The target was a bacterial DUF2132 domain-containing protein.

Target sequence: MNEEQTGEEQTSEEQNNDPLHGVTLKNMVTYLVDCYGWDKLGDWTRIRCFMINPTLNSSLKFLRRTPWARAKVEDLYVVTKWNQQHKAKRGGRSRSESSS

Starting minibinder sequence: SPEKAAARRLVRETLAAVAKEKPKSVDEFRKSFRRNFLKRAKPKQAELLSKILEFLSYLKREGGVTPKEAKERVIVFVEKVLQ

Computed backbone of the complex, before any changes:
């Protein structure tokens, strides 16, 4: 009897609820650098490849081999993405007080 | 303080939602917590989430921590942060 084969619901739910679904590591790092710059990214994550001679390629190489660092980047990406979406909803570029 | 009360309520509700998903590891717990917290959070609570996620990553490094233990330790951690 194969109970593992009947328990495939977790795959569907994780795919539908996964904020990283379809998001590559390259996309995550590119987005975070666009939002924060290398300096803040290094400060917040304590990942040396973001602090010392940072490049996209060197960062990806390190993150692919370093699970703890990748997890930090993934968490920061999810929180940052959420926060940016919330700021956009607020309409924080409110210049309407003038007659424009 | 009202902000600390709101943060405690947010964490409690998030933990309840995580429990319903029945995570099998600290990693599943962390991902479920992140998702469920963000469904309920306000922007000013993002820093609290980041601290909790760092703590959960530390618990994973310890090894041998069950999701039930992770829940218990998050409660204690949050009380320390919100003091």
């Amino acid at each position: 009897m194969n109970e593992e084969q009947t328990g495939e619901e977790q795959t569907s739910e994780e795919q539908n609820n996964d904020p990283l679904h379809g998001v590559t590591l390259k996309n995550m790092v590119t987005y975070l650098v666009d939002c924060y710059g290398w300096d803040k990214l290094g400060d917040w994550t304590r990942i040396r490849c973001f602090m010392i001679n940072p490049t996209l390629n060197s960062s990806l190489k390190f993150l692919r081999r370093t699970p703890w660092a990748r997890a930090k980047v993934e968490d920061l990406y999810v929180v940052t993405k959420w926060n940016q979406q919330h700021k956009a909803k607020r309409g924080g570029r409110s210049r309407s007080e003038s007659s424009s | 303080s009202p902000e600390k009360a709101a943060a405690r309520r947010l964490v409690r509700e998030t933990l309840a939602a995580v429990a319903k998903e029945k995570p099998k590891s600290v990693d599943e717990f962390r991902k479920s917590f992140r998702r469920n917290f963000l469904k309920r959070a306000k922007p000013k609570q993002a820093e609290l989430l980041s601290k909790i996620l760092e703590f959960l990553s530390y618990l994973k490094r310890e090894g041998g921590v069950t999701p039930k233990e992770a829940k218990e330790r998050v409660i204690v951690f949050v009380e320390k942060v919100l003091q």

All structures and shifts in binding described here were computed, not measured.

## Trial 1: K42H

Changing binder residue 42, K42H, ranked far lower than the starting design. In its loop, the lysine had only grazed the target's W82, yet with histidine the binder could not be placed reliably. So faint a contact did not explain the drop, and the start remained the parent, the best design so far.

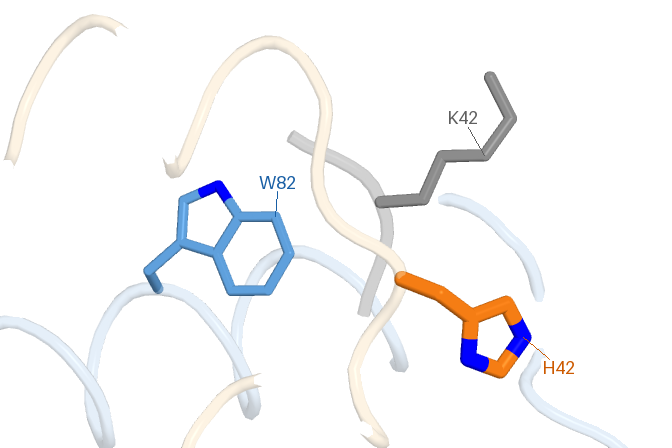
K42H beside target W82, with the old side chain gray, the new one orange and the target's residues blue. Each close-up shows one of several predicted models, with close polar atoms joined by dashes; a bond that most other predictions lack is treated as absent in the text.

## Trial 2: R30I and K42F

Together, R30I and K42F came out far behind in the prediction. R30, on the binder's second helix, had formed a salt bridge with target D75, which isoleucine cannot make. The variant had no dependable pose, though the change at loop position 42 could also have been responsible.

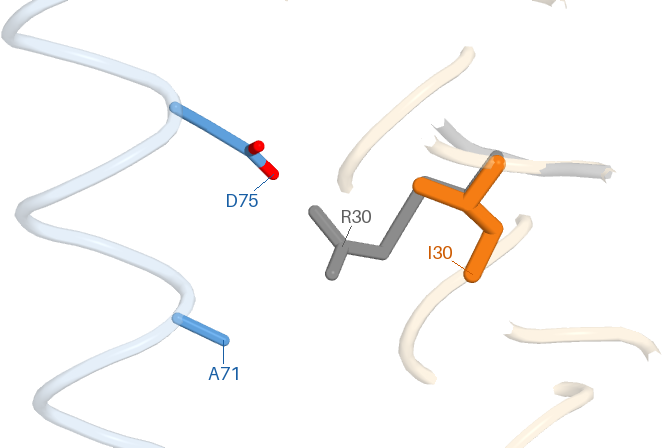
R30I laid onto the parent's pose, with target A71 and D75.

## Trial 3: L49G

L49G was predicted to weaken binding greatly. From the binder's third helix, the leucine had rested against target V79, and without it no convincing complex emerged. Glycine offers no side chain and tends to loosen helices, so both packing and helix stability may have suffered.

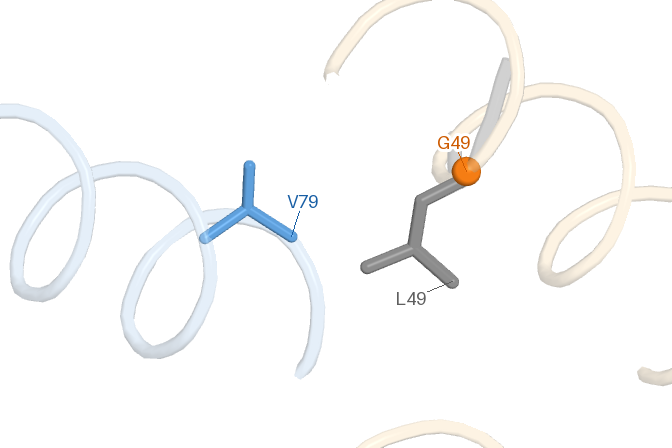
L49G overlaid on the parent's pose, with target V79.

## Trial 4: R34N and P43Q

The pair R34N and P43Q ranked far lower. On the second helix, R34 had made a salt bridge to target D75 and leaned on V78, while binder P43 only brushed target W82, N83 and H86. The variant's placement was uncertain. Losing the long, charged arginine was a plausible cause, but the two changes were not separated.

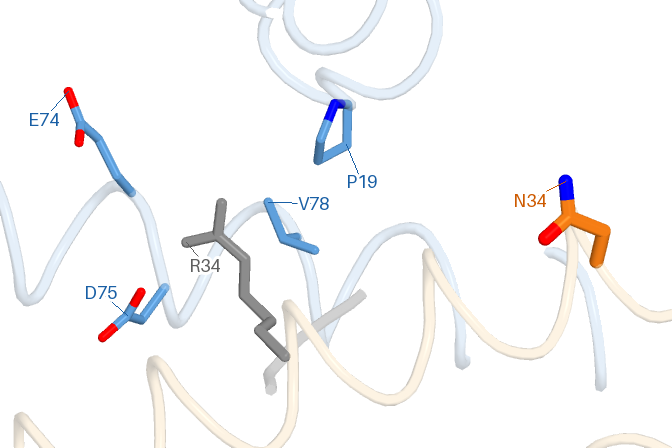
R34N on the parent's pose, with target P19, E74, D75 and V78.

## Trial 5: K24R and R35L

With K24R and R35L, the design fell far behind in the prediction. Binder K24, in a loop, had no lasting contact, whereas R35 on the second helix lay against target N17. No reliable pose remained. Leucine may have suited that polar neighbour poorly, although its share of the loss was unknown.

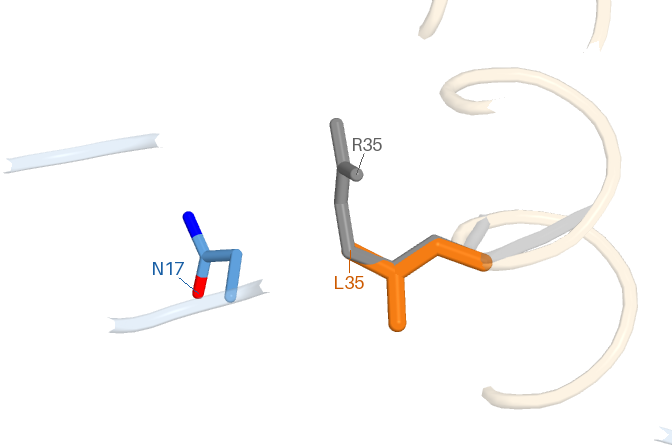
R35L laid onto the parent's pose, with target N17.

## Trial 6: Y58E and K60Q

The pair Y58E and K60Q ranked far higher and was carried forward. Neither third-helix position had held a steady contact before. Now E58 formed a salt bridge with target K72, and Q60 lightly touched target P67, W68 and A71.

The pose shifted too. Binder R30 settled against target A71 and D75, and binder A46 against target W82, while binder L38 lost its backbone hydrogen bond to that tryptophan. Offering an acid to the target's lysine probably helped, but the gain belonged to both changes together.

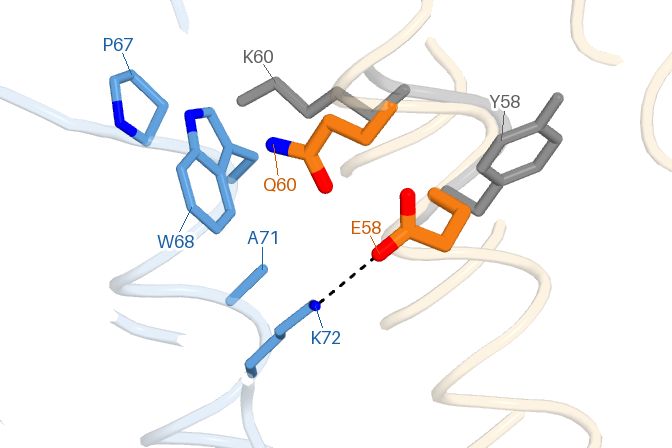
K60Q and Y58E, with the old binder laid onto the new pose, near target P67, W68, A71 and K72.

## Trial 7: R61K and E72N

R61K with E72N left the ranking about level, and neither was kept. On the third helix, lysine preserved the arginine's packing against target W68 without its close approach to the like-charged target K72. The binder's own residue 72, on the fourth helix, made no steady contact in either form. Easing the apparent repulsion brought no net benefit here.

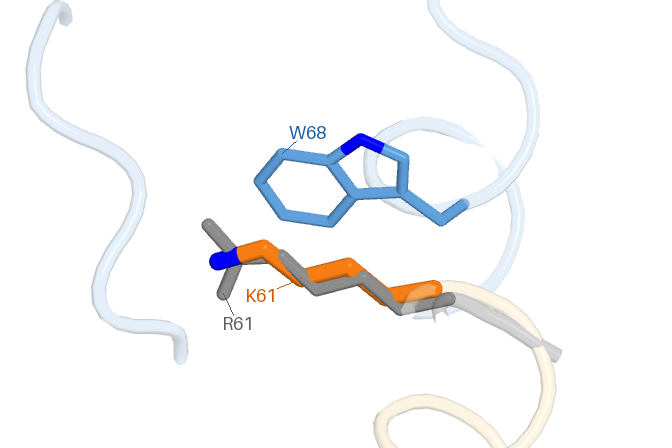
R61K beside target W68.

## Trial 8: R30I and L53F

Predicted binding weakened sharply with R30I and L53F. In this parent, R30 had salt bridges to target E74 and D75 and packed against A71 and D75, while binder L53, on the third helix, also met that aspartate. The variant could not be positioned with confidence. Lost charge pairing, crowding by the phenylalanine ring, or both could have been the reason.

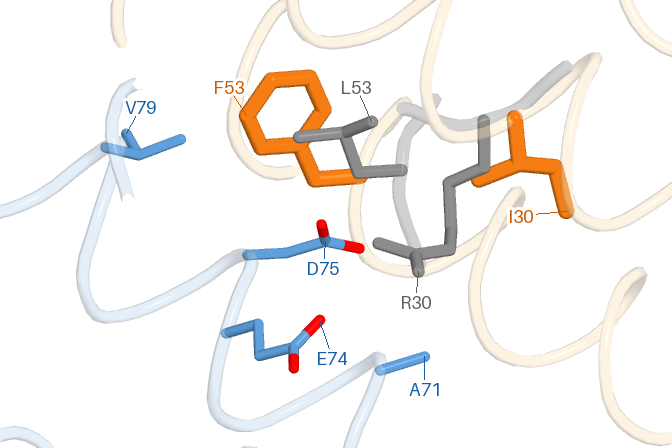
R30I and L53F on the parent's pose, with target A71, E74, D75 and V79.

## Trial 9: K42D

K42D ranked about the same, so the parent stayed. Aspartate skimmed target W82 just as lysine had. This loop position evidently did not need a positive charge here, which left the cost of histidine in the earlier parent unexplained.

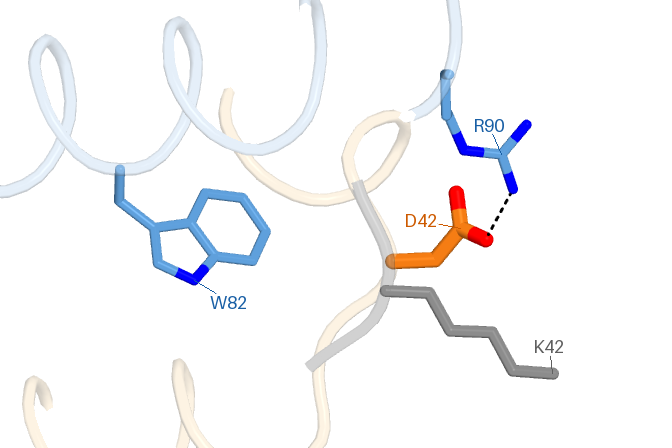
K42D with target W82 and R90.

## Trial 10: E54N

E54N came out ahead in the prediction and joined the parent. On the third helix, glutamate had scarcely reached target W44. Asparagine hydrogen-bonded to that residue's backbone and to target K72, also packing against the lysine. An amide can donate hydrogen bonds as well as accept them, which may explain its advantage over the acid.

Elsewhere, binder E58 gained packing with target K72 and binder Q60 with target W68, while binder A46 traded target W82 for N83.

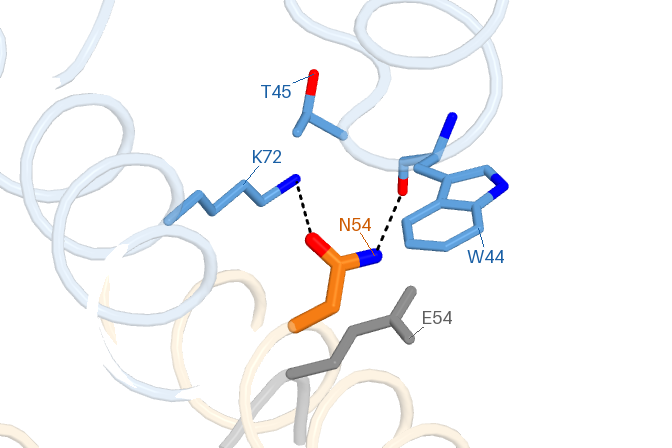
E54N with target W44, T45 and K72.

## Trial 11: R30P and R34A

Combining R30P and R34A sent the design far lower in the ranking. Both arginines had formed salt bridges with target D75, with further packing against A71 and V78, and no trustworthy pose survived their removal. The aspartate lost both partners at once, and proline may also have distorted the second helix.

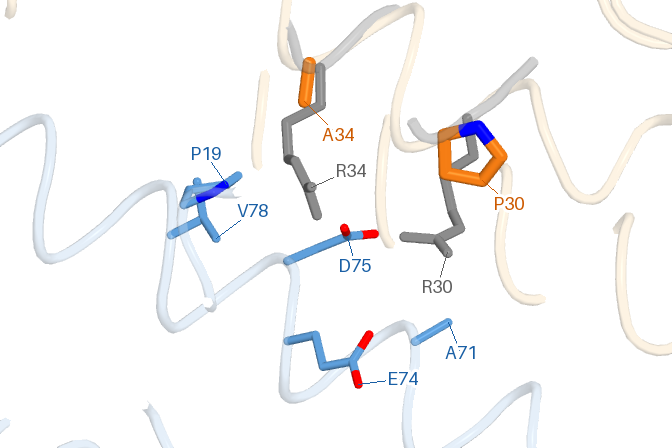
R34A and R30P on the parent's pose, with target P19, A71, E74, D75 and V78.

## Trial 12: K42Q and E58Y

K42Q and E58Y were predicted to weaken binding substantially. Residue 42 kept its marginal touch on target W82, but the restored tyrosine lost the glutamate's salt bridge and packing with target K72. Binder N54 also let go of that lysine, and binder A46 of target N83. This suggested that E58 supported a small polar network, though it was not changed alone.

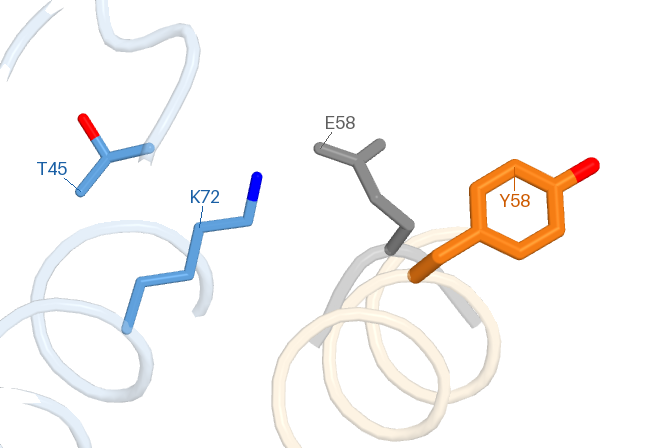
E58Y with target T45 and K72.

## Trial 13: L38V and S57N

The variant carrying L38V and S57N ranked far lower. On the second helix, valine still met target W82, now joined by binder F37 and L49. On the third, N57 kept serine's packing against target K72 and added a hydrogen bond to the backbone of target W68.

However, binder N54 lost its bonds to target W44 and K72, and binder R61 came near that lysine's positive charge. The new contacts seemingly failed to make up for the disruption.

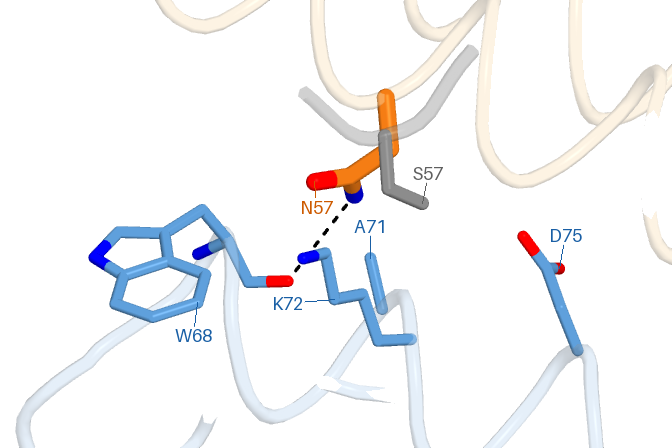
S57N with target W68, A71, K72 and D75.

## Trial 14: P43T and S50L

P43T and S50L were predicted to strengthen binding, and both entered the parent. At the start of the third helix, proline had lain against target H86, whereas threonine met W82 and N83. Further along, serine had hardly reached target L76 and V79, whereas leucine packed against both and W44.

Binder L38 regained its backbone hydrogen bond to target W82, although binder A46 lost target N83 and binder N54 lost its hydrogen bond to target K72. Fuller coverage of hydrophobic surface probably contributed, but neither change was tested alone.

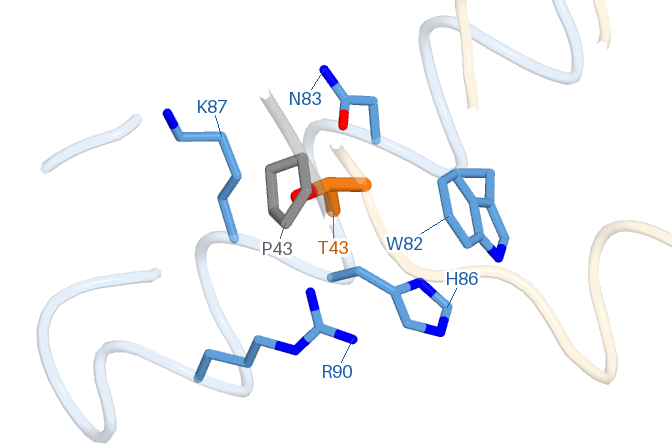
P43T with target W82, N83, H86, K87 and R90.

## Trial 15: L50V

L50V came out roughly even and was not adopted. The shorter valine held target L76 and V79 but no longer reached W44, and binder Q60 lost its packing against target W68. Those two tryptophan contacts therefore appeared dispensable in this setting.

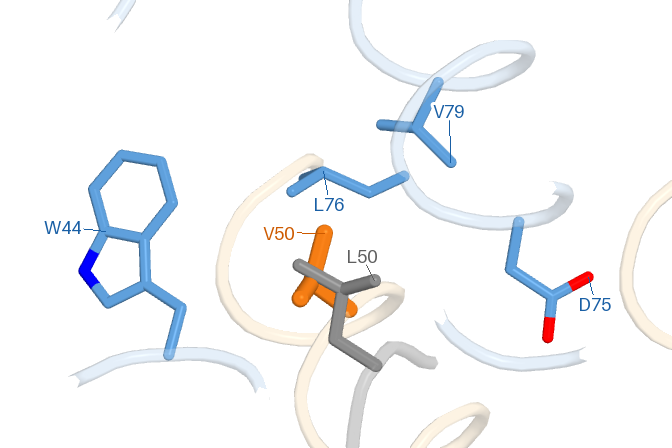
L50V with target W44, D75, L76 and V79.

## Trial 16: R61L

R61L ranked lower than the parent. Leucine still lay against target W68, while neighbouring binder Q60 lost its packing there. That same loss had been tolerated with L50V, so the contacts did not settle the cause. Perhaps this site preferred a long, charged side chain, as both arginine and lysine provide.

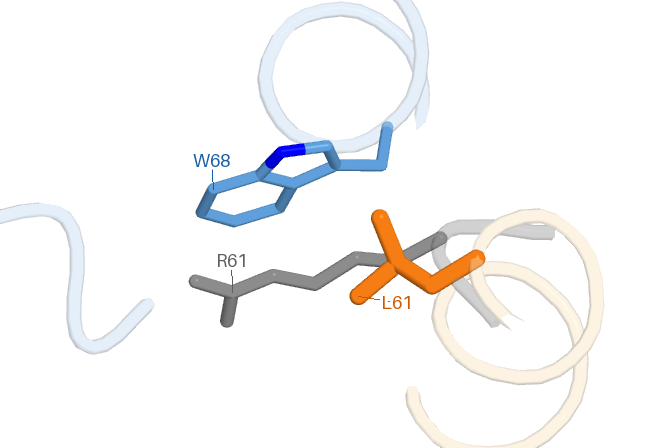
R61L beside target W68.

## Trial 17: R34K

R34K came out behind in the prediction. Lysine retained the salt bridge to target D75 and the packing against D75 and V78, while binder Q60 again slipped from target W68. Arginine's broad, flat charged group may have engaged the aspartate better, a difference the contacts alone did not reveal.

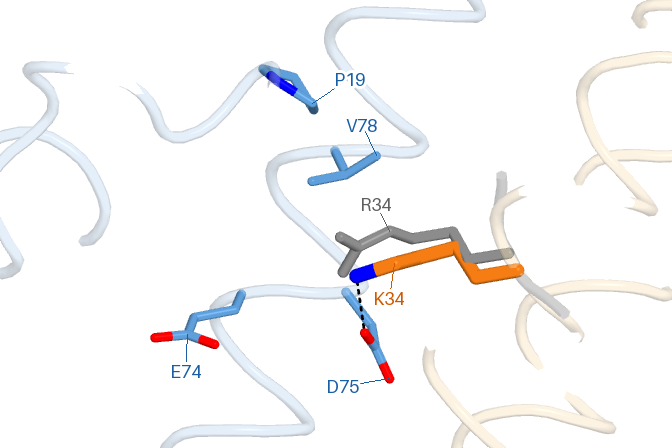
R34K with target P19, E74, D75 and V78.

## The resulting design

The best design came from trial 14. It carried P43T, S50L, E54N, Y58E and K60Q, ranked far higher than the start, and had a confidently predicted interface.

Final sequence: SPEKAAARRLVRETLAAVAKEKPKSVDEFRKSFRRNFLKRAKTKQAELLLKILNFLSELQREGGVTPKEAKERVIVFVEKVLQ

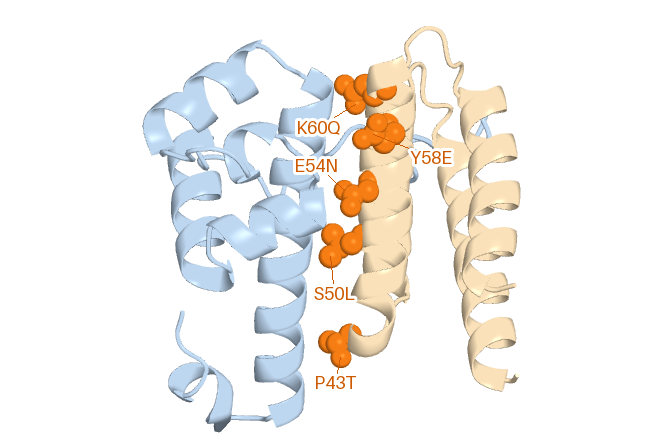
The whole final complex, with the target pale blue, the binder pale orange and side chains that differ from the start as orange spheres.

On the binder's second helix, the predictions favored arginines at 30 and 34, facing the target's acidic E74 and D75. Even lysine fell short at 34. Nearby, binder L38, A41 and T43 gathered around target W82.

On the third helix, they favored hydrophobic side chains against target L76 and V79: leucine at 49, and leucine or valine at 50, with binder L53 alongside on target D75. Polar residues came next, with asparagine at 54 for the backbone of target W44, and a small serine at 57 and glutamate at 58 for target K72. Glutamine at 60 and arginine, or possibly lysine, at 61 covered target W68.

The predictions argued against glycine at 49, leucine at 61 and histidine at 42, and against combinations that removed the interface arginines or broke up the polar contacts around target K72.